# Tuning an antibody against a DUF4177 domain

We began with an antibody Fv seated against a helix and the neighbouring strands and loops of its target, a DUF4177 domain-containing protein from Chloroflexota. Every structure and binding outcome here was computed rather than measured.

The target: MSSSPQWEYLTVLVAPEILDYKELHPKAVNGQELQNWKKLDLNTFLGQLGANHWEMTGTISISVDESRAGTSYLFFKRIMS

The starting design: VH: QVQLVQSGAEVKKPGSSVKVSCKASGGTVKVYEISWVRQAPGQGLEWMGWIILRYGPTNYAQKFQGRVIITADESSNTAYMELNSLKSEDTAVYYCAKYVPVPSEEYDWLYVYVIDIWGQGTMVTVSS VL: DIVLTQTPLSLPVSLGDQASISCRSSQSDTILDPNELLHWYLQKPGQSPKLLIYKLSNRASGVPDRFSGSGSGTDFTLKISRVEAEDLGVYFCSQSGGGKQPTFGAGTKLELK

Modelled complex:
């Protein structure tokens, strides 16, 4: 390859359901809320991303307030084909 | 055109092991995104396990956990499935099958990986 | 885990008949619509399975238009409008591409009366 690989990026917001604080769910991808996100299993979701060649590259935790308790951003990269 | 060619039929004794090869050819095919599926005579299709990513973990059906080893050799572009501690119930045709990505209509950051390309099958007979 | 239940298990037909095969899936926790995850395979006698229909209703290359897939949610149907001799064999529904291990229905044998 004559040029450096190009990367594309994906941002995932994970959040607990307020009544089920101990379980995190994938709430949004690139700012778009996932349908029925509270029913989605995080491990299954990560498996889907892995099968699609998305590699996690970093995380950012959000400071706690009432509407955002326990939320985090996960960042993924994938080589553009 | 992608093709999967498997090793020949084998006759094995109970308690032994078998290792079936699956060589990929055509295009820029790599021996990842492959499932192994078996079919006992007159029976349906039974998924055994997959190897999806280079250097990533393999995943095995619970029924075969501890007895099956799925590997890949990039230099020969060949995937392998080894099944240990063979029993008569393991008599089956063993297939390797490769996924093809199809774009998701819901999310542009996902592909649906569909099993499309199948090897010709390898008959393994386990008898005393 | 996703469970697929096919009915009937055996479908005797005469050539020219319409045939219909049902596949029912268990609830899934994947992010994709179940319609995107359902595929159909045909295995003719002595052959490997071949992809017939993918993502509910898309015919694979070379599959004639007498084959159609439909359904939504948990209930899926494969129809053959006029059965021909080359259509005989075992039909499997399958669910895959949702990040979980693939599963197959038990199969439906399409055979002459």
């Amino acid at each position: 390859m004559s040029s450096s690989p190009q990367w594309e990026y994906l941002t995932v917001l994970v959040a607990p359901e307020i009544l089920d604080y101990k379980e995190l769910h994938p709430k949004a991808v690139n700012g778009q809320e996932l349908q029925n996100w509270k029913k989605l299993d995080l491990n299954t979701f990560l498996g889907q991303l892995g099968a699609n060649h998305w590699e996690m590259t970093g995380t950012i935790s959000i400071s706690v307030d009432e509407s955002r308790a326990g939320t985090s951003y996960l960042f993924f990269k994938r080589i553009m084909s | 055109q992608v093709q999967l060619v498997q090793s020949g039929a084998e006759v094995k004794k109970p308690g032994s092991s078998v290792k079936v090869s699956c060589k990929a050819s055509g295009g820029t095919v790599k021996v990842y995104e492959i499932s192994w599926v078996r079919q006992a005579p007159g029976q349906g299709l039974e998924w055994m396990g997959w190897i999806i990513l280079r250097y990533g973990p393999t995943n095995y059906a619970q029924k075969f956990q501890g007895r099956v080893i799925i590997t890949a050799d990039e230099s020969s572009n060949t995937a392998y499935m080894e099944l240990n501690s063979l029993k008569s119930e393991d008599t089956a045709v063993y297939y390797c099958a490769k996924y093809v990505p199809v774009p998701s209509e819901e999310y542009d950051w996902l592909y649906v990986y569909v099993i499309d390309i199948w090897g010709q099958g390898t008959m393994v007979t386990v008898s005393s | 885990d996703i469970v697929l239940t096919q009915t009937p298990l055996s479908l005797p037909v005469s050539l020219g008949d319409q045939a219909s095969i049902s596949c029912r899936s268990s609830q899934s926790d994947t992010i994709l619509d179940p319609n995107e995850l359902l595929h159909w395979y045909l295995q003719k006698p002595g052959q490997s399975p071949k992809l017939l229909i993918y993502k509910l209703s898309n015919r694979a290359s070379g599959v004639p238009d007498r084959f159609s897939g439909s359904g939504s949610g948990t209930d899926f149907t494969l129809k053959i409008s006029r059965v021909e001799a080359e259509d005989l064999g075992v039909y499997f529904c399958s669910q895959s591409g949702g990040g979980k291990q693939p599963t197959f229905g038990a199969g439906t044998k399409l055979e002459l009366k």

Numbering runs sequentially along each chain. From the third heavy-chain binding loop, CDR-H3, Trp109 lay against a hydrophobic patch of the target and Tyr107 met target Leu34. Heavy-chain Glu33 and Tyr113 hydrogen-bonded to target His53, while light-chain Ile31, in CDR-L1, rested on target Leu40, Phe45 and Gln48. Each variant was built on the best design so far, which we'll call the parent.

## Heavy-chain Leu110 to Thr

The Leu110 to Thr form was predicted to grip the target less tightly, and was dropped. This CDR-H3 leucine had leaned on target Asn52. Shorter, more polar threonine may have covered that residue less well, but the variant could not be placed reliably.

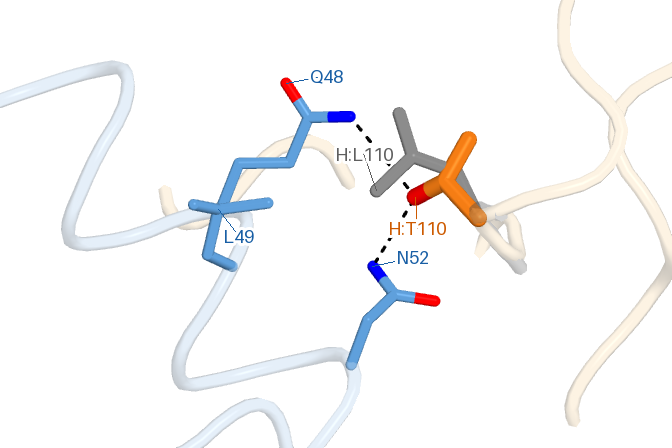
Heavy-chain Leu110 to Thr near target Gln48, Leu49 and Asn52, with the old side chain gray, the new one orange and target residues blue. The close-ups each come from a single predicted structure, whose polar contacts are dashed; only those that persist from model to model count as bonds in the text.

## Heavy-chain Trp109 to Val

For Trp109 to Val, the prediction was a loss of affinity, so the parent stayed. Tryptophan had spanned target Leu10, Val29, Phe45 and Leu49, with a backbone hydrogen bond to target Trp54. No trustworthy pose emerged for valine, which is also hydrophobic but was probably too small for so broad a patch.

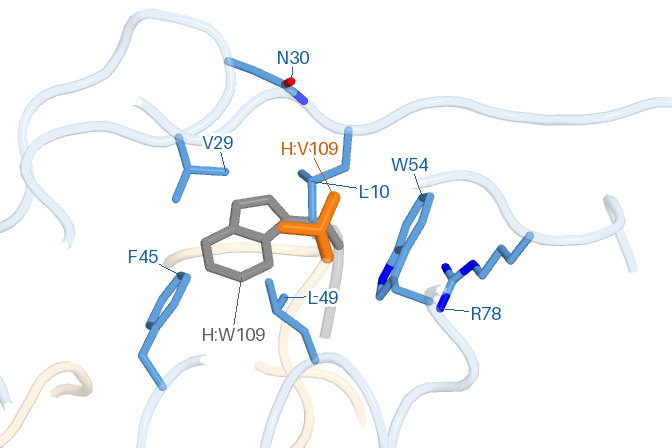
Heavy-chain Trp109 to Val among target residues including Leu10, Val29, Phe45, Leu49 and Trp54.

## Heavy-chain Leu110 to Thr and Tyr111 to Thr

With Leu110 to Thr and Tyr111 to Thr together, computed affinity trailed the parent's, and neither was kept. Both original residues had engaged target Asn52, the tyrosine through its backbone. The new pose was uncertain, so we could not tell what the second threonine did.

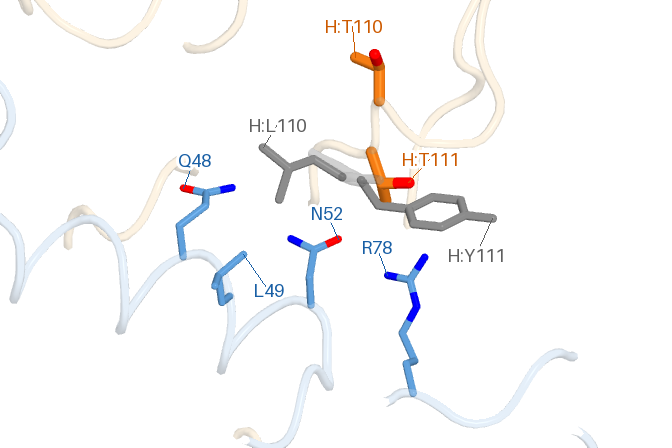
Heavy-chain Leu110 to Thr and Tyr111 to Thr, overlaid on the parent's pose near target Gln48, Leu49, Asn52 and Arg78.

## Heavy-chain Tyr111 to Asp and light-chain Lys100 to Arg

The variant pairing heavy-chain Tyr111 to Asp with light-chain Lys100 to Arg was a stronger predicted binder and became the parent. Aspartate kept the hydrogen bond to target Asn52, a backbone contact that needed no aromatic ring.

In CDR-L3, lysine had made no lasting contact. Arginine lay against target Ala51 and hydrogen-bonded to its backbone and to target His53. Its flat guanidinium group offers donors in several directions, a plausible source of the gain, though neither mutation was tested alone.

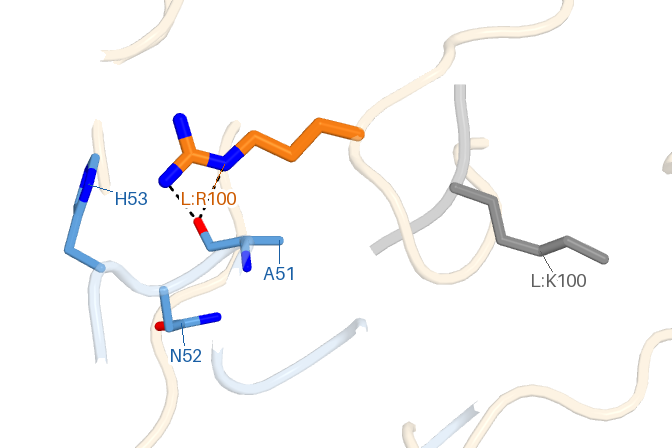
Light-chain Lys100 to Arg beside target Ala51, Asn52 and His53, with the old binder overlaid on the new pose.

## Light-chain Gln101 to Asn

After Gln101 to Asn, modelled affinity seemed about the same, and glutamine stayed. Neither amide held on to the target. Next door, light-chain Arg100 stopped packing against target Ala51, apparently at little cost.

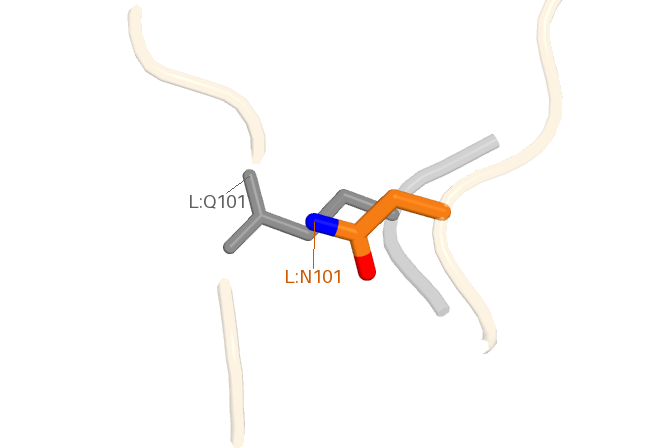
Light-chain Gln101 to Asn, with no target residue near enough to draw.

## Heavy-chain Glu33 to Tyr and light-chain Thr30 to Ser

Given heavy-chain Glu33 to Tyr and light-chain Thr30 to Ser, the antibody was expected to bind worse, so both were discarded. Glutamate, in CDR-H1, had hydrogen-bonded to target His53. Tyrosine merely rested against that histidine, and heavy-chain Tyr113 lost its bond there too. Serine turned a faint contact with target Gln48 into a hydrogen bond. The losses at the histidine may have outweighed this, although serine could have carried its own cost.

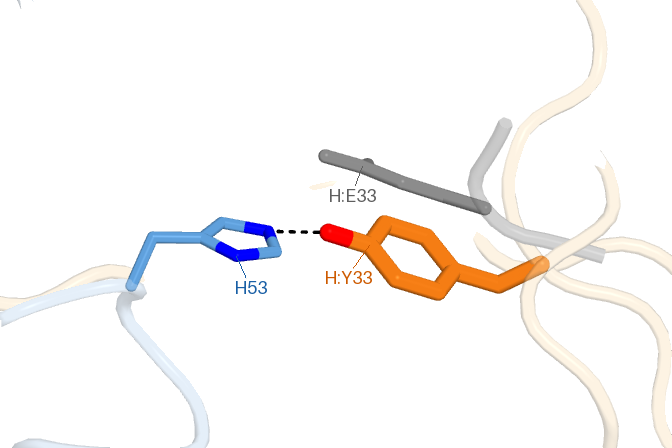
Heavy-chain Glu33 to Tyr beside target His53.

## Heavy-chain Tyr107 to Phe and light-chain Ile31 to Leu

The form carrying heavy-chain Tyr107 to Phe and light-chain Ile31 to Leu was predicted to grip more tightly, and both mutations went forward. Phenylalanine stayed on target Leu34 without tyrosine's hydroxyl. Leucine kept isoleucine's packing against target Phe45 and Gln48, lost a backbone hydrogen bond to the latter, and also reached target Leu34. A better hydrophobic fit may explain the gain, but the credit belongs to the pair.

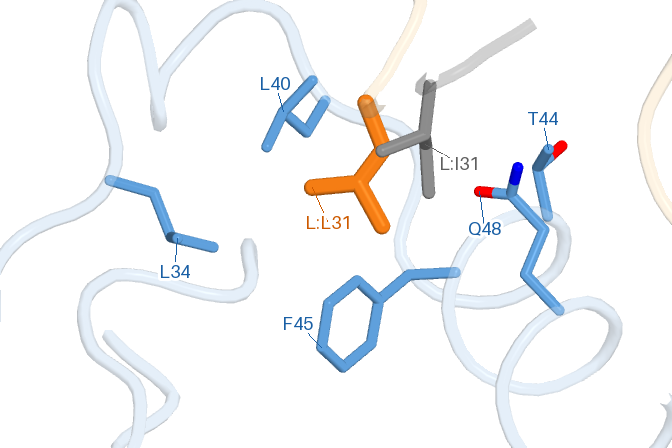
Light-chain Ile31 to Leu among target Leu34, Leu40, Thr44, Phe45 and Gln48.

## Heavy-chain Asp108 to Trp and light-chain Leu31 to Phe

Heavy-chain Asp108 to Trp with light-chain Leu31 to Phe brought a predicted loss of affinity, leaving the parent in place. Aspartate had only grazed target Arg78, whereas tryptophan lay on target Leu10 and Trp54. Phenylalanine kept target Leu34 and Phe45 and traded Gln48 for Leu40. Meanwhile, heavy-chain Tyr113 lost its hydrogen bond to target His53. Perhaps the added bulk found new packing by unsettling the fit elsewhere.

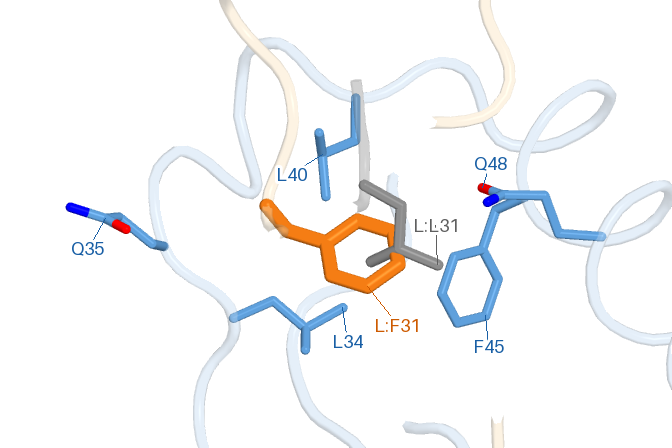
Light-chain Leu31 to Phe among target Leu34, Gln35, Leu40, Phe45 and Gln48.

## Light-chain Gly98 to Leu

The affinity computed for Gly98 to Leu exceeded the parent's, and this variant took over. Glycine, in CDR-L3, had scarcely reached target Gln48. Leucine settled against it, and light-chain Leu31 picked up target Leu40. The new side chain probably filled empty space beside the helix, where even a polar glutamine offers methylene groups to pack against.

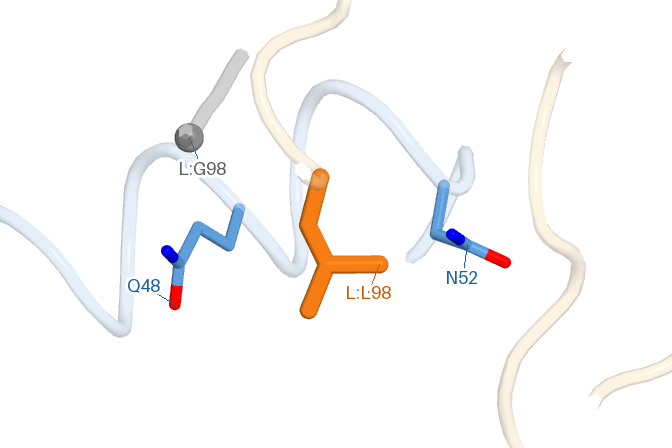
Light-chain Gly98 to Leu near target Gln48 and Asn52, with the old binder overlaid on the new pose.

## Light-chain Thr30 to Leu and Leu31 to Ile

With Thr30 to Leu and Leu31 to Ile, predicted affinity appeared far lower, and the pair was dropped. In the parent, threonine had brushed target Leu40, while leucine sat on target Leu40 and Phe45. The variant had no dependable pose, so a disturbance of CDR-L1 remained only a guess.

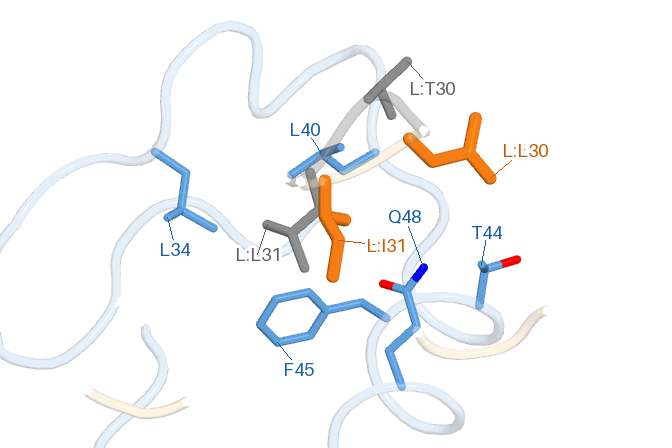
Light-chain Thr30 to Leu and Leu31 to Ile, overlaid on the parent's pose near target residues including Leu40 and Phe45.

## Light-chain Thr30 to Pro

Given Thr30 to Pro, the antibody was expected to bind far worse, so threonine remained. Proline made fuller contact with target Leu40, and heavy-chain Tyr113 gained a hydrogen bond to the backbone of target Ala51. But heavy-chain Glu33 lost its bond to target His53, and heavy-chain Leu110 came off target Asn52. Proline restricts the backbone, and may have reshaped the loop enough to shift the heavy chain's seating.

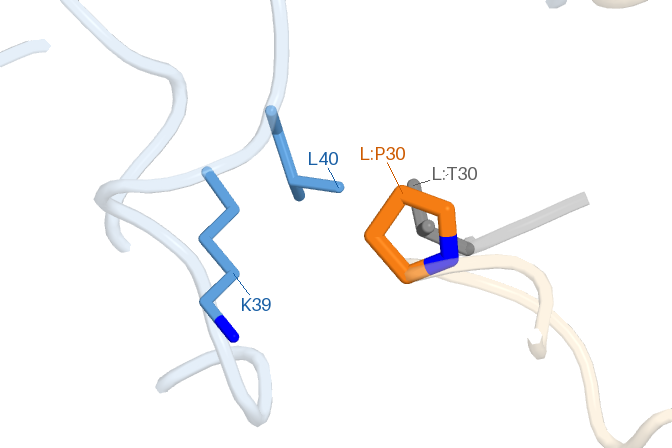
Light-chain Thr30 to Pro beside target Lys39 and Leu40.

## Heavy-chain Phe107 to Met

The Phe107 to Met form gripped far less tightly in the prediction and was set aside. Phenylalanine had pressed against target Leu34, which methionine hardly touched. A flexible chain was apparently a poor substitute for a flat, rigid ring, even though both are hydrophobic.

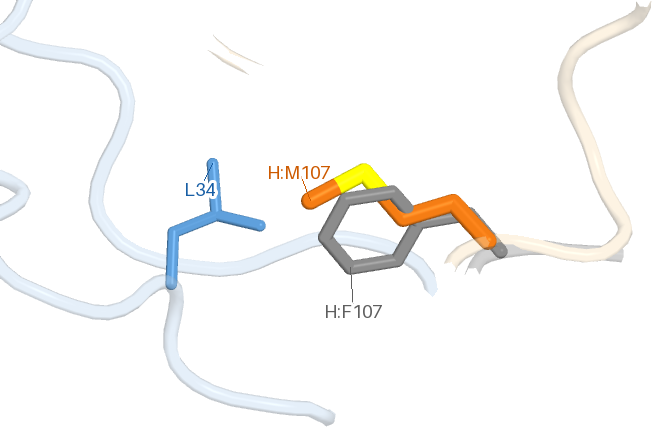
Heavy-chain Phe107 to Met beside target Leu34.

## Light-chain Asn35 to Ser

For Asn35 to Ser, the prediction was a gain of affinity, making this the parent. Neither residue at this CDR-L1 position made a persistent contact with the target, so the contacts did not explain the improvement.

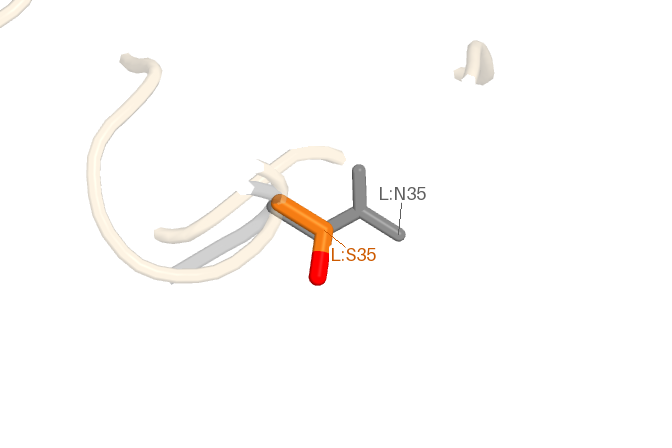
Light-chain Asn35 to Ser, with no target residue close enough to show.

## Heavy-chain Phe107 to Tyr and light-chain Gly99 to Glu

Computed affinity with heavy-chain Phe107 to Tyr and light-chain Gly99 to Glu roughly equalled the parent's, and neither was adopted. Tyrosine kept target Leu34, added target Gln32 and hydrogen-bonded to the backbone of target Gln35. Glutamate lay against target Gln48, whereas glycine had skimmed target Ala51. Heavy-chain Trp109 also reached target Leu34. The cost of stripping water from the new polar groups may have offset these extra contacts.

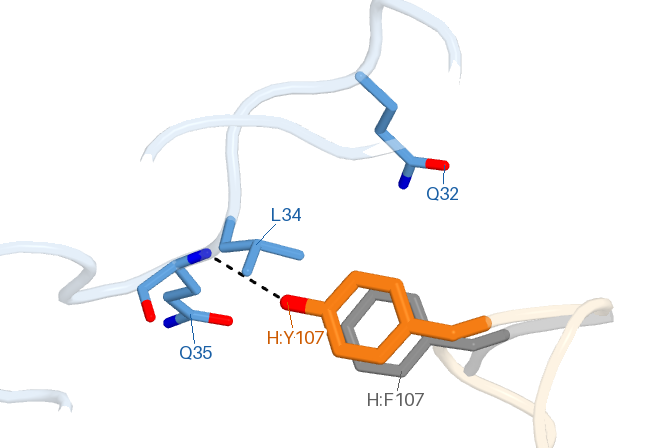
Heavy-chain Phe107 to Tyr beside target Gln32, Leu34 and Gln35.

## Light-chain Thr30 to Leu

The Thr30 to Leu variant was a weaker predicted binder and was not kept. Leucine exchanged threonine's glancing contact with target Leu40 for packing against target Lys39, and light-chain Arg100 regained its packing on target Ala51. Those contacts did not account for the loss. Threonine may have mattered more to the loop's own shape.

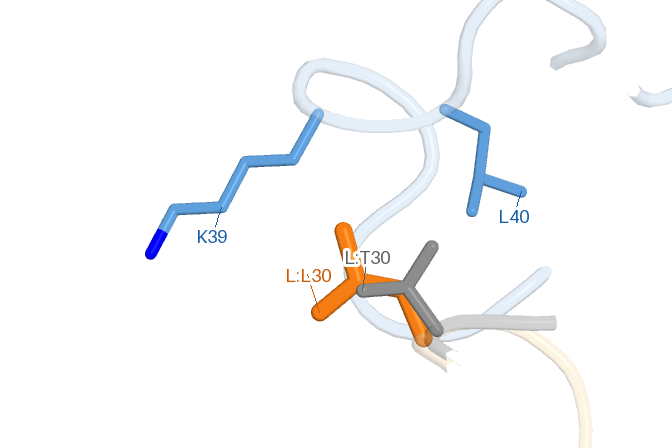
Light-chain Thr30 to Leu beside target Lys39 and Leu40.

## The mutations carried forward

The best design was the Asn35 to Ser variant: VH: QVQLVQSGAEVKKPGSSVKVSCKASGGTVKVYEISWVRQAPGQGLEWMGWIILRYGPTNYAQKFQGRVIITADESSNTAYMELNSLKSEDTAVYYCAKYVPVPSEEFDWLDVYVIDIWGQGTMVTVSS VL: DIVLTQTPLSLPVSLGDQASISCRSSQSDTLLDPSELLHWYLQKPGQSPKLLIYKLSNRASGVPDRFSGSGSGTDFTLKISRVEAEDLGVYFCSQSGLGRQPTFGAGTKLELK

It combined heavy-chain Tyr107 to Phe and Tyr111 to Asp with light-chain Ile31 to Leu, Asn35 to Ser, Gly98 to Leu and Lys100 to Arg. Its predicted binding was far better than the starting design's, although the modelled interface carried only moderate confidence.

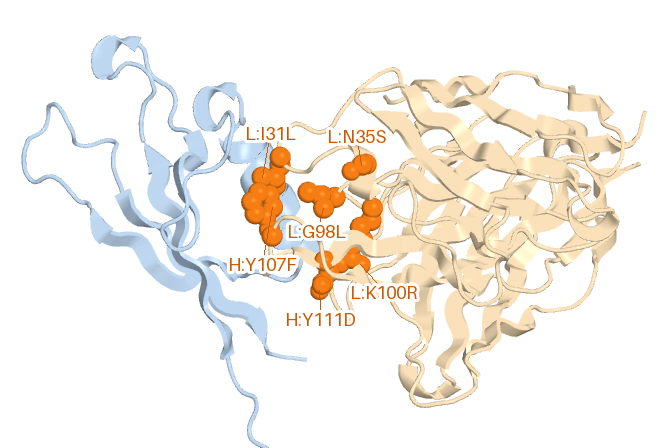
The whole final complex, target pale blue and binder pale orange, with side chains changed from the start as orange spheres.

So what did this target want? On its hydrophobic surface, the predictions favored aromatic rings from the heavy chain: tryptophan at 109 across target Leu10, Val29, Phe45 and Leu49, and phenylalanine, or possibly tyrosine, at 107 against target Leu34. Along the helix they favored leucines, with light-chain 31 on target Phe45, light-chain 98 on target Gln48 and heavy-chain 110 on target Asn52.

At the helix's end they favored hydrogen bonds. Heavy-chain Glu33 and light-chain Arg100 both held target His53, the arginine also held the backbone of target Ala51, and the backbone of heavy-chain Asp111 held target Asn52. Some of these preferences came only from paired mutations, and the one for serine at light-chain 35 went unexplained.

The predictions argued against shrinking heavy-chain Trp109 or Leu110, giving up the ring at heavy-chain 107, adding large rings at heavy-chain 108 and light-chain 31 together, and replacing light-chain Thr30, especially with proline. Extra contacts alone did not ensure better predicted binding, particularly when a hydrogen bond to target His53 was lost along the way.